# A nanobody against an Actinomycetes DUF2218 protein

The starting design is a nanobody that sits against a mostly helical face of its target, a DUF2218 domain-containing protein from Actinomycetes.

Target: MTTHKTTLRSHADVSTPRGERWRKQLASHLGRRCEVVHDDDTITLLLAGGACAMTYDDTALHLAATGPDEGALSQVRHVIAVHLERFAADEGLHVVWDRA

Starting nanobody: QVQLQESGGGLVQPGGSLRLSCAASGSIASFDNMGWYRQPPGKQREWVATIFSNGRKIYADSVKGRFAISRDNAKNTVYLQMNDLKPEDTAVYYCNAFEDLRTSWGQGTQVTVSS

The two are predicted to dock like this:
Amino acid sequence: MTTHKTTLRSHADVSTPRGERWRKQLASHLGRRCEVVHDDDTITLLLAGGACAMTYDDTALHLAATGPDEGALSQVRHVIAVHLERFAADEGLHVVWDRA
Amino acid sequence: QVQLQESGGGLVQPGGSLRLSCAASGSIASFDNMGWYRQPPGKQREWVATIFSNGRKIYADSVKGRFAISRDNAKNTVYLQMNDLKPEDTAVYYCNAFEDLRTSWGQGTQVTVSS
């Protein structure tokens, strides 16, 4: 993917005091079937022809999804949200995506 | 491994309708999502529509209001109903499925809208 081509972007800030836990669980579970890239404070999952970068702070898990078209971006968003919401069902988390 | 087979393509006049089918070798209820892409002559493949496991559907702006994606879990089949077809809808239509973080593609079916 070149940096000069159109890349669609979407982000979500998921309120949770357990961002590290949820990021670790997403990376561990999904990493069985996709490439996981670790770079300093960021873990990025490469899936569905796109990617989702994950960071966190004390109050939120930050998700940054990218893809080359709406279909790929939507697949990335859907897979991340479904798994996170399932893992954190007792916490009642819902991922709301914003178009950048 | 999921095998996908498209059918229902053909030649149709502008304003006509076609229904594409995509039969899957496995249970589609377990897929994260399935969808349709198309490749017009001499152009890049472009996304058309996606249906998710929870039933949510999304469409490219160019087909909203004219195309409808649906699925029949009992038949392990996803459909694309295409209404009010235009010459610019001419393309090879590909079904895809996203399961276990892998994308599977069908072989494609030709749709030609000729005035």

Numbering is sequential along each chain, and residues are the nanobody's unless marked as the target's. In CDR3, Phe98 rests on target Ala48, Gln75 and Val79, Asp100 forms a salt bridge with target Arg33, and Leu101 lies against target Leu30, Arg33 and Val79. Phe52 in CDR2 covers target Ser74 and His78, while Asn33 in CDR1 hydrogen-bonds to target Gln75. Framework Tyr37 and Trp47 meet the target around its Asp69.

Nothing here is measured: all structures and effects on binding are a model's predictions.

## CDR2 and the target helix

How does Phe52Met/Arg102Pro fare? It comes out far behind the start in the prediction, with no reliable placement on the target. Methionine replaces the ring on target Ser74 and His78 with a flexible chain. Arg102 has no lasting contact to lose, though proline might distort CDR3.

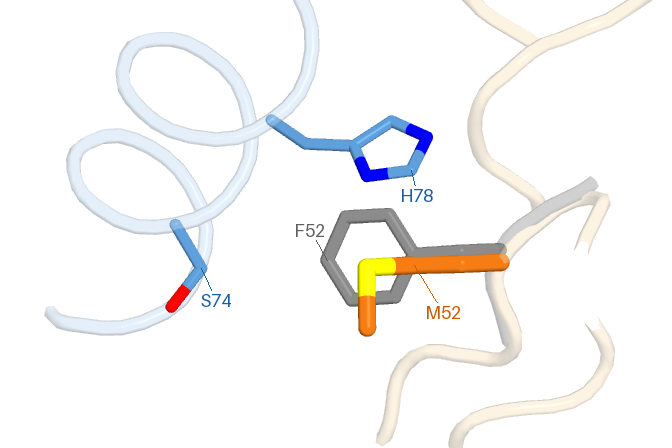
Phe52Met overlaid on the earlier pose near target Ser74 and His78, with the old side chain gray, the new one orange and target residues blue. These views use one predicted model apiece and draw its polar contacts as dashes; a bond that most other predictions lack is treated as absent in the text.

What about Thr50Ser/Phe52His? This candidate comes out ahead and becomes the baseline. His52 keeps a ring against target Ser74 and His78 and adds a hydrogen bond to that serine, which may suit this polar patch. Ser50 grazes target Gly71, where threonine had no steady contact. Ser53 gains a hydrogen bond to target His78, while Asn33 loses its own to target Gln75.

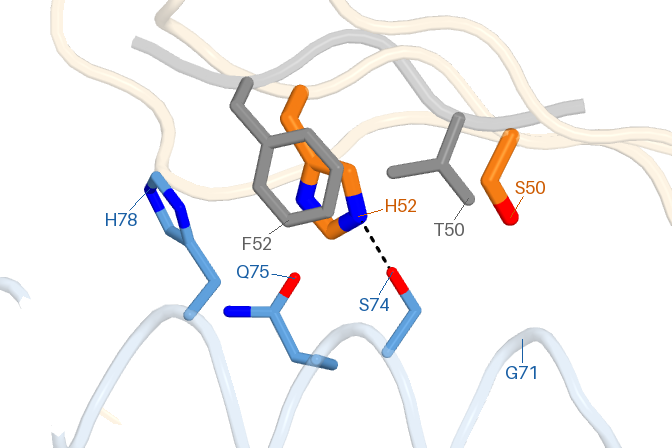
Thr50Ser/Phe52His beside target Gly71, Ser74, Gln75 and His78.

## CDR3 and CDR2 together

Where does Ser50Glu/Leu101Tyr land? Far behind the baseline, without a dependable pose. Tyrosine may be too bulky for leucine's place against target Leu30, Arg33 and Cys34, and glutamate brings a charge where serine only brushes target Gly71.

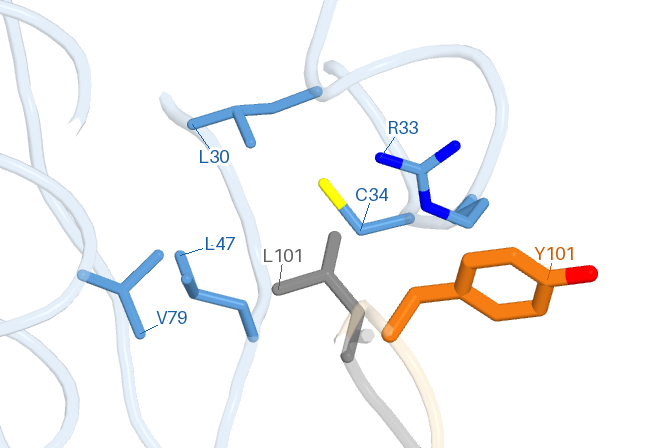
Leu101Tyr overlaid on the earlier pose near target Leu30, Arg33 and Cys34.

What follows from His52Asn/Asn54Leu/Phe98Leu/Leu101Asp? The prediction puts it far behind and cannot settle on a pose. The rings at 52 and 98 both disappear, and a charge replaces the nonpolar Leu101, so lost packing is a plausible cause. Asn54 has only a glancing contact with target His78 to give up.

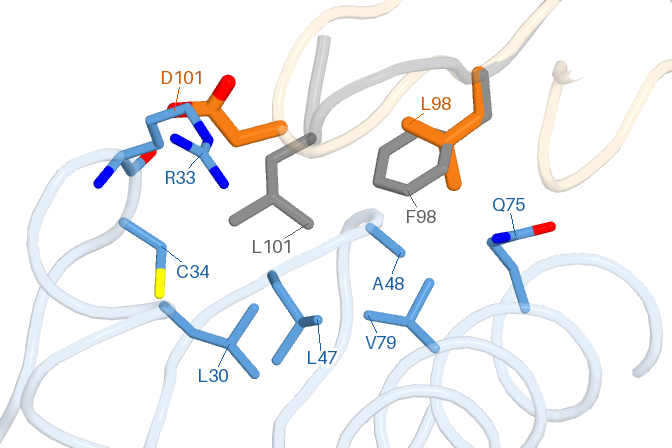
Phe98Leu/Leu101Asp overlaid on the earlier pose near target Leu30, Arg33, Ala48, Gln75 and Val79.

How does Ile58Thr/Asp100Glu compare? It comes out far behind. Glu100 keeps the salt bridge to target Arg33 but no longer packs against it, and Thr58 loses isoleucine's light touch on the helix. His52 and Ser53 also let go of target His78. Preserving a charge need not preserve the fit around it.

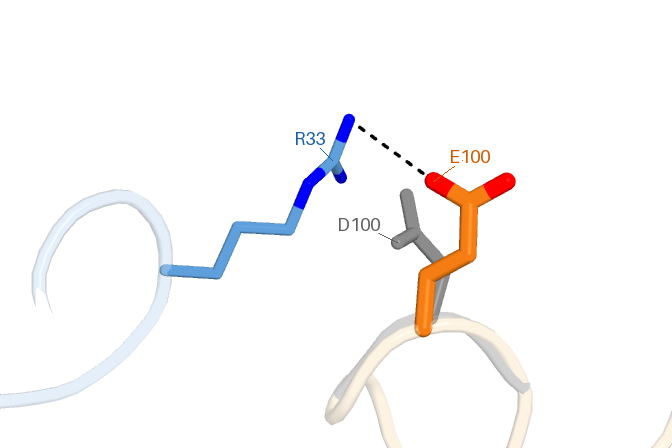
Asp100Glu beside target Arg33.

And Phe98Val/Leu101Ile? The pair falls far behind, with no trustworthy placement. Both residues stay hydrophobic, so shape probably matters: valine may be too short to span target Ala48, Gln75 and Val79, and isoleucine branches closer to the backbone than leucine.

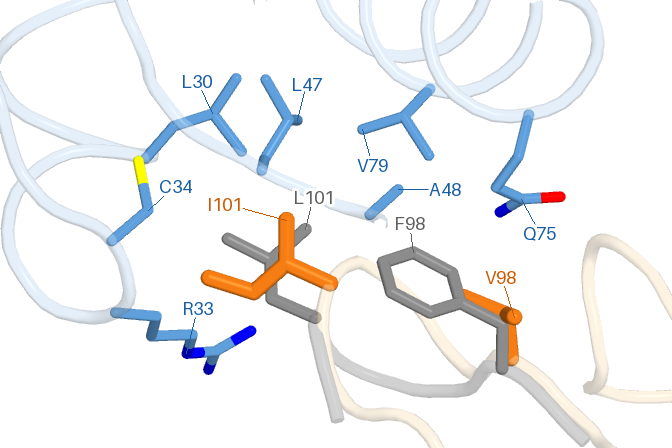
Phe98Val/Leu101Ile near target Leu30, Arg33, Ala48, Gln75 and Val79.

## Around target Ser74, Gln75 and His78

What does Asn33Ser/Ser53Tyr/Arg56Phe/Ile58Leu do? It comes out about level, and the baseline stays. Ser33 gains a hydrogen bond to target Gln75, while Tyr53 trades one to target His78 for packing. Phe56 removes a positive charge near target Arg77 without finding a contact, and Leu58 only skims target Ser74. Gains and losses may cancel.

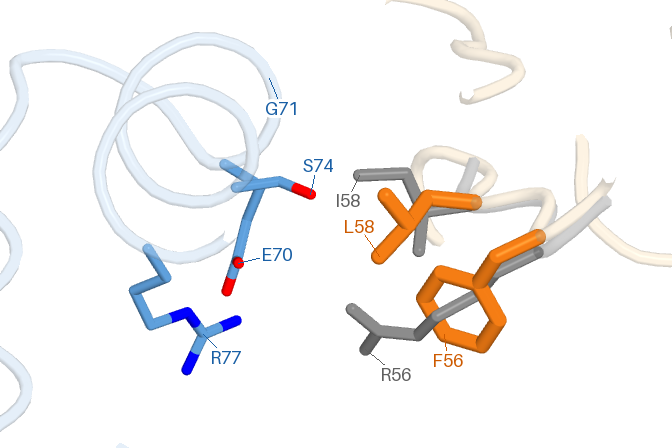
Arg56Phe/Ile58Leu near target Glu70, Gly71, Ser74 and Arg77.

How does His52Tyr/Phe98Leu/Asp100Phe/Leu101Ile fare? It ends far behind in the prediction, its pose uncertain. Phenylalanine cannot reproduce the salt bridge to target Arg33, and three other packed side chains change shape at once, so no single cause stands out.

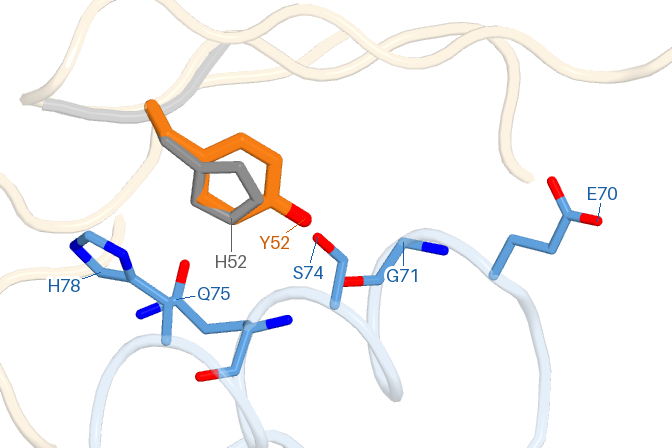
His52Tyr overlaid on the earlier pose near target Ser74, Gln75 and His78.

What about Phe31Leu/Arg56Asp/Ile58Met/Thr103Phe? It comes out ahead, and all four changes join the baseline. Phe103 lies on target Ala48 and Gln75, where threonine had no steady contact, and Met58 turns a light touch on target Ser74 into packing. Leu31 and Asp56 make no lasting contact, though removing arginine may ease repulsion from target Arg77.

Nearby, Asp32 gains hydrogen bonds to target Gln75 and His78, and Asn33 regains its bond to target Gln75. His52 leaves target Ser74, and Ser53 loses its bond to target His78. No one change can take the credit.

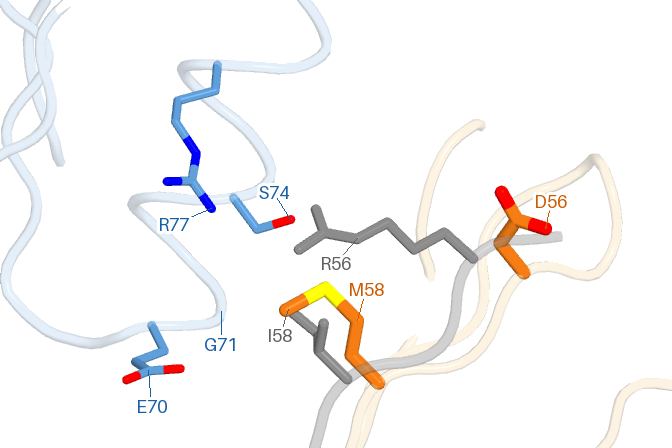
Arg56Asp/Ile58Met near target Glu70, Gly71, Ser74 and Arg77.

## CDR3 and its neighboring loops

Where does Asn33Thr/Phe98Asn/Arg102Gly/Phe103Tyr land? Far behind the new baseline. Asn98 only grazes target Ala48 and Gln75 and misses target Val79, while Tyr103 keeps just target Ala48. Positions 32 and 33 lose their hydrogen bonds, and the backbone bond between Leu101 and target Ala48 goes too. Gly102 brushes target Arg33 as arginine did. New contacts from Asp32 and His52 apparently cannot compensate.

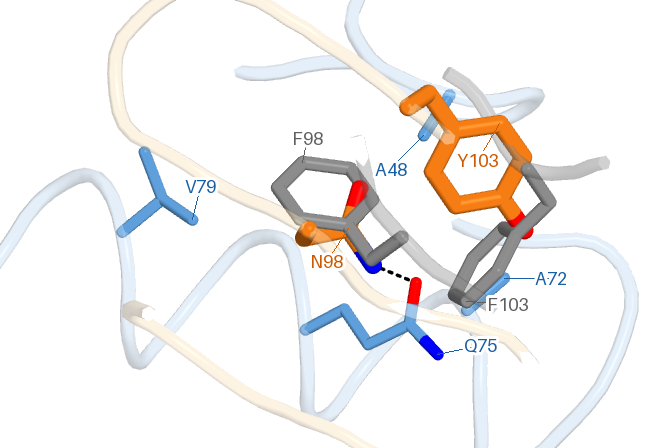
Phe98Asn/Phe103Tyr beside target Ala48, Ala72, Gln75 and Val79.

How does His52Phe/Asp100Gly compare? It comes out behind. Phe52 keeps target His78 and adds packing on target Gln75, but Gly100 hardly reaches target Arg33. The lost salt bridge seems the likelier cost.

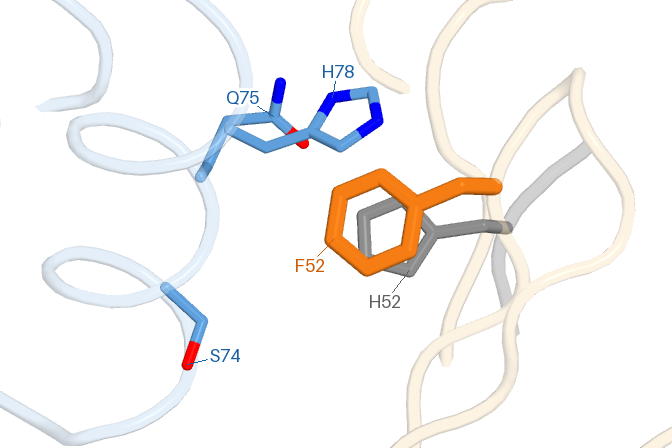
His52Phe beside target Ser74, Gln75 and His78.

What follows from Asp32Glu/Phe98Met/Asp100Tyr/Phe103Trp? This candidate also finishes behind. Trp103 adds a hydrogen bond to the backbone of target Ala48, while Leu101 loses its own and picks up target Val79, which Met98 leaves. Glu32 drops aspartate's hydrogen bonds, and Tyr100 swaps the salt bridge for packing. The polar losses may outweigh the gains.

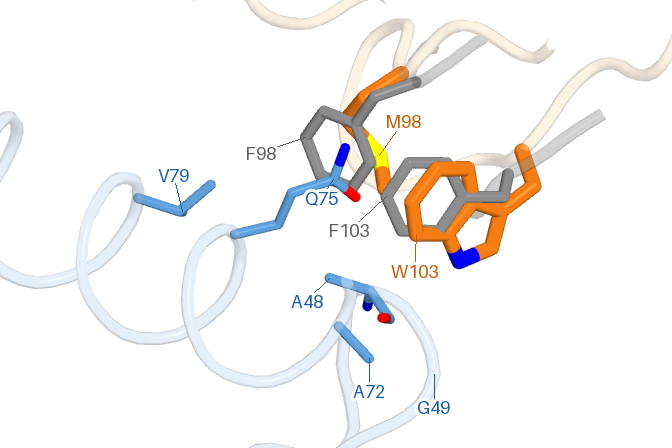
Phe98Met/Phe103Trp near target Ala48, Gln75 and Val79.

And Asp32Glu/Phe98Tyr? The prediction places it far behind. Tyr98 hydrogen-bonds to the backbone of target Ala48 but loses target Val79. Glu32 merely rests on target His78, Asn33 loses its bond to target Gln75, and Tyr37 parts from target Asp69. The longer side chains may nudge the surfaces out of register.

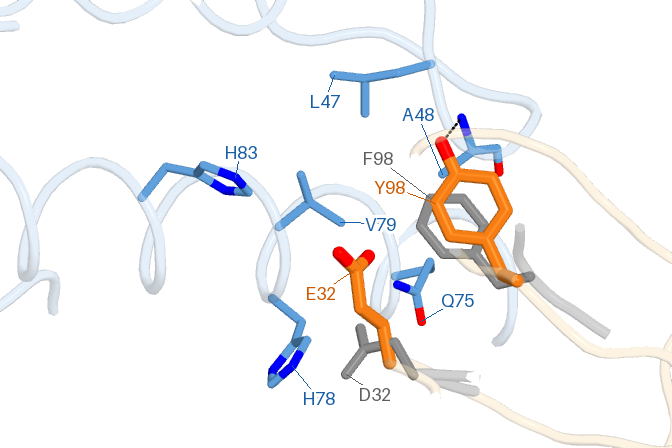
Asp32Glu/Phe98Tyr near target Ala48, Gln75, His78 and Val79.

## CDR1 and CDR2 along the helix

What does Asn33Ser/His52Ser do? It comes out far ahead and becomes the baseline. The pose shifts: both serines pack against target His78, and Ser33 keeps the hydrogen bond to target Gln75. Asp32 exchanges its earlier bonds for one to target His83, Trp47 gains packing and a hydrogen bond at target Ser74, and Tyr37 loses its bond to target Asp69. Smaller side chains may together let the helix seat differently.

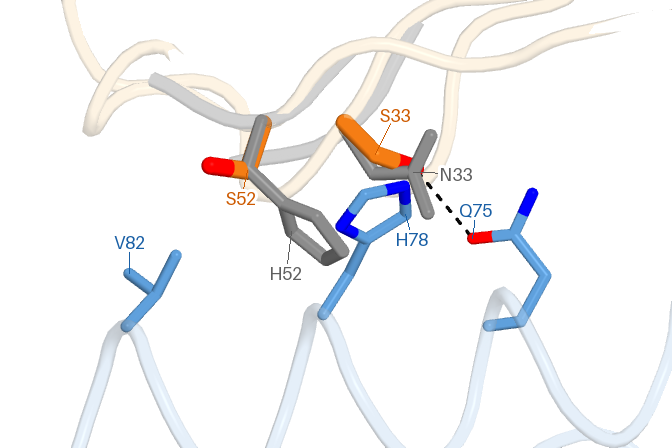
Asn33Ser/His52Ser near target Gln75, His78 and Val82, with the old binder overlaid on the new pose.

How does Asp32Asn/Phe98Tyr fare? It drops far behind, with no reliable pose. Asparagine removes the charge from the partner of target His83, and tyrosine adds a hydroxyl to the ring on target Ala48, Gln75 and Val79. Both Tyr98 candidates also alter Asp32, so the effects cannot be separated.

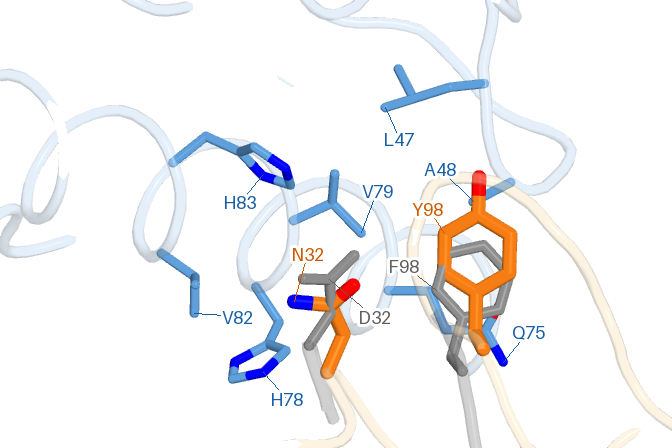
Asp32Asn/Phe98Tyr near target Ala48, Gln75, Val79 and His83.

What about Ser52Leu/Asn54Val? It comes out far behind and cannot be placed with confidence. Leucine may crowd target His78. Asn54 now rests on target Val82 and hydrogen-bonds to target Glu85, a bond valine's side chain cannot make.

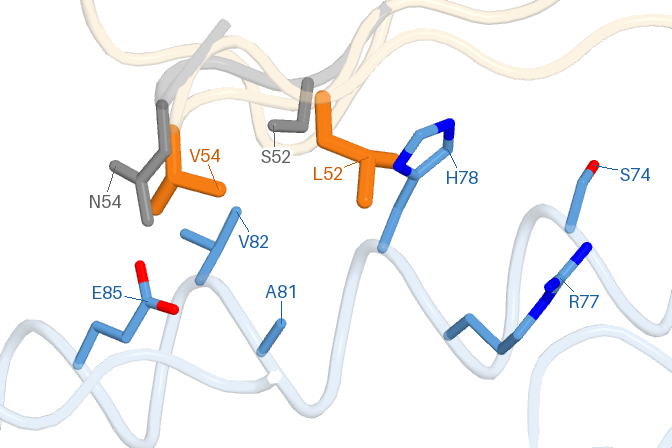
Ser52Leu/Asn54Val overlaid on the earlier pose near target His78, Val82 and Glu85.

## Around target Arg33 and Gln75

Where does Ser33Ala/Asp56Pro/Asp100Lys/Phe103His land? Far behind, with no settled pose. Lysine likely repels target Arg33, alanine lacks serine's hydroxyl for target Gln75, and histidine puts a more polar ring beside that glutamine. Proline removes a negative charge near target Glu85 but may strain CDR2.

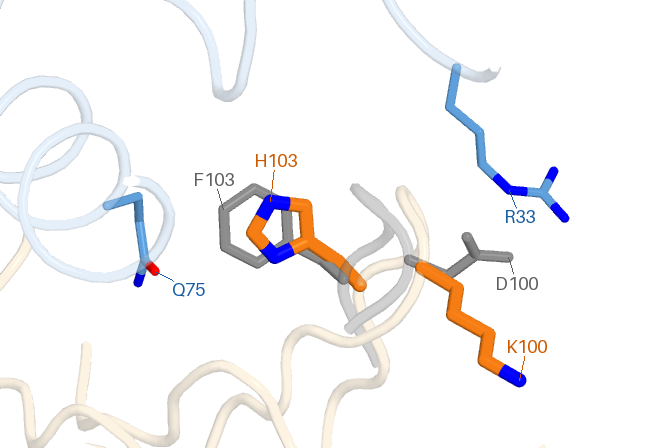
Asp100Lys/Phe103His overlaid on the earlier pose near target Arg33 and Gln75.

How does Asp32Arg/Ser33Ala/Asp100Val/Phe103Tyr compare? It too comes out far behind, its placement uncertain. The polar partners of target His83, Gln75 and Arg33 are all replaced, which could explain the result whatever the added hydroxyl at 103 does.

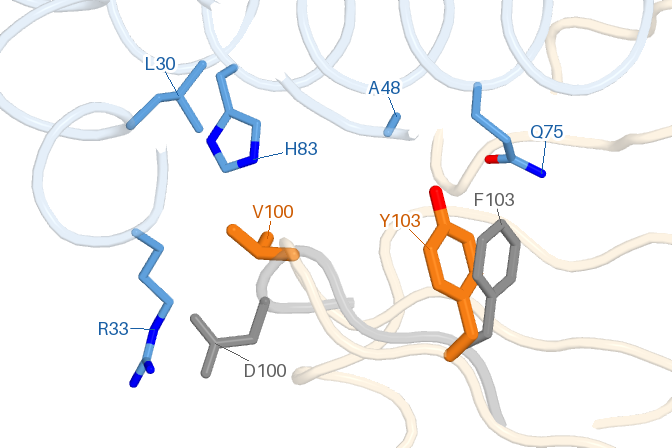
Asp100Val/Phe103Tyr overlaid on the earlier pose near target Arg33, Ala48 and Gln75.

## The whole interface

The best design is the baseline reached with Asn33Ser/His52Ser. It carries Phe31Leu/Asn33Ser/Thr50Ser/Phe52Ser/Arg56Asp/Ile58Met/Thr103Phe and comes out far ahead of the start, with a confidently predicted interface.

Final nanobody: QVQLQESGGGLVQPGGSLRLSCAASGSIASLDSMGWYRQPPGKQREWVASISSNGDKMYADSVKGRFAISRDNAKNTVYLQMNDLKPEDTAVYYCNAFEDLRFSWGQGTQVTVSS

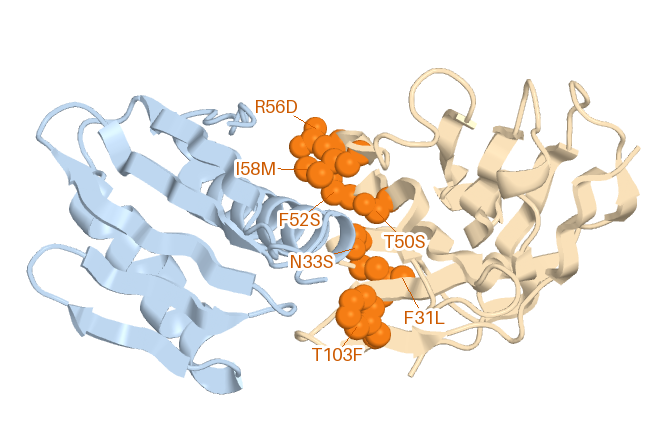
The final complex, with the target pale blue, the binder pale orange and side chains that differ from the start as orange spheres.

The predictions favor keeping the CDR3 core: Phe98 across target Ala48, Gln75 and Val79, Asp100 paired with target Arg33, and Leu101 against target Arg33, Cys34 and Leu47. Every candidate altering these falls behind, though always with more than one change.

Along the helix, they favor small polar side chains at 33, 50 and 52 around target His78, with Asp32 and Asn54 hydrogen-bonding to target His83 and Glu85, respectively. Larger nonpolar groups pack at the flanks: Trp47 and Met58 at target Ser74, and Phe103 at target Gln75.

They argue against reshaping 98 or 101, removing or reversing the charge at 100, replacing Asp32, and trading the polar side chains at 33, 52 and 54 for hydrophobic ones.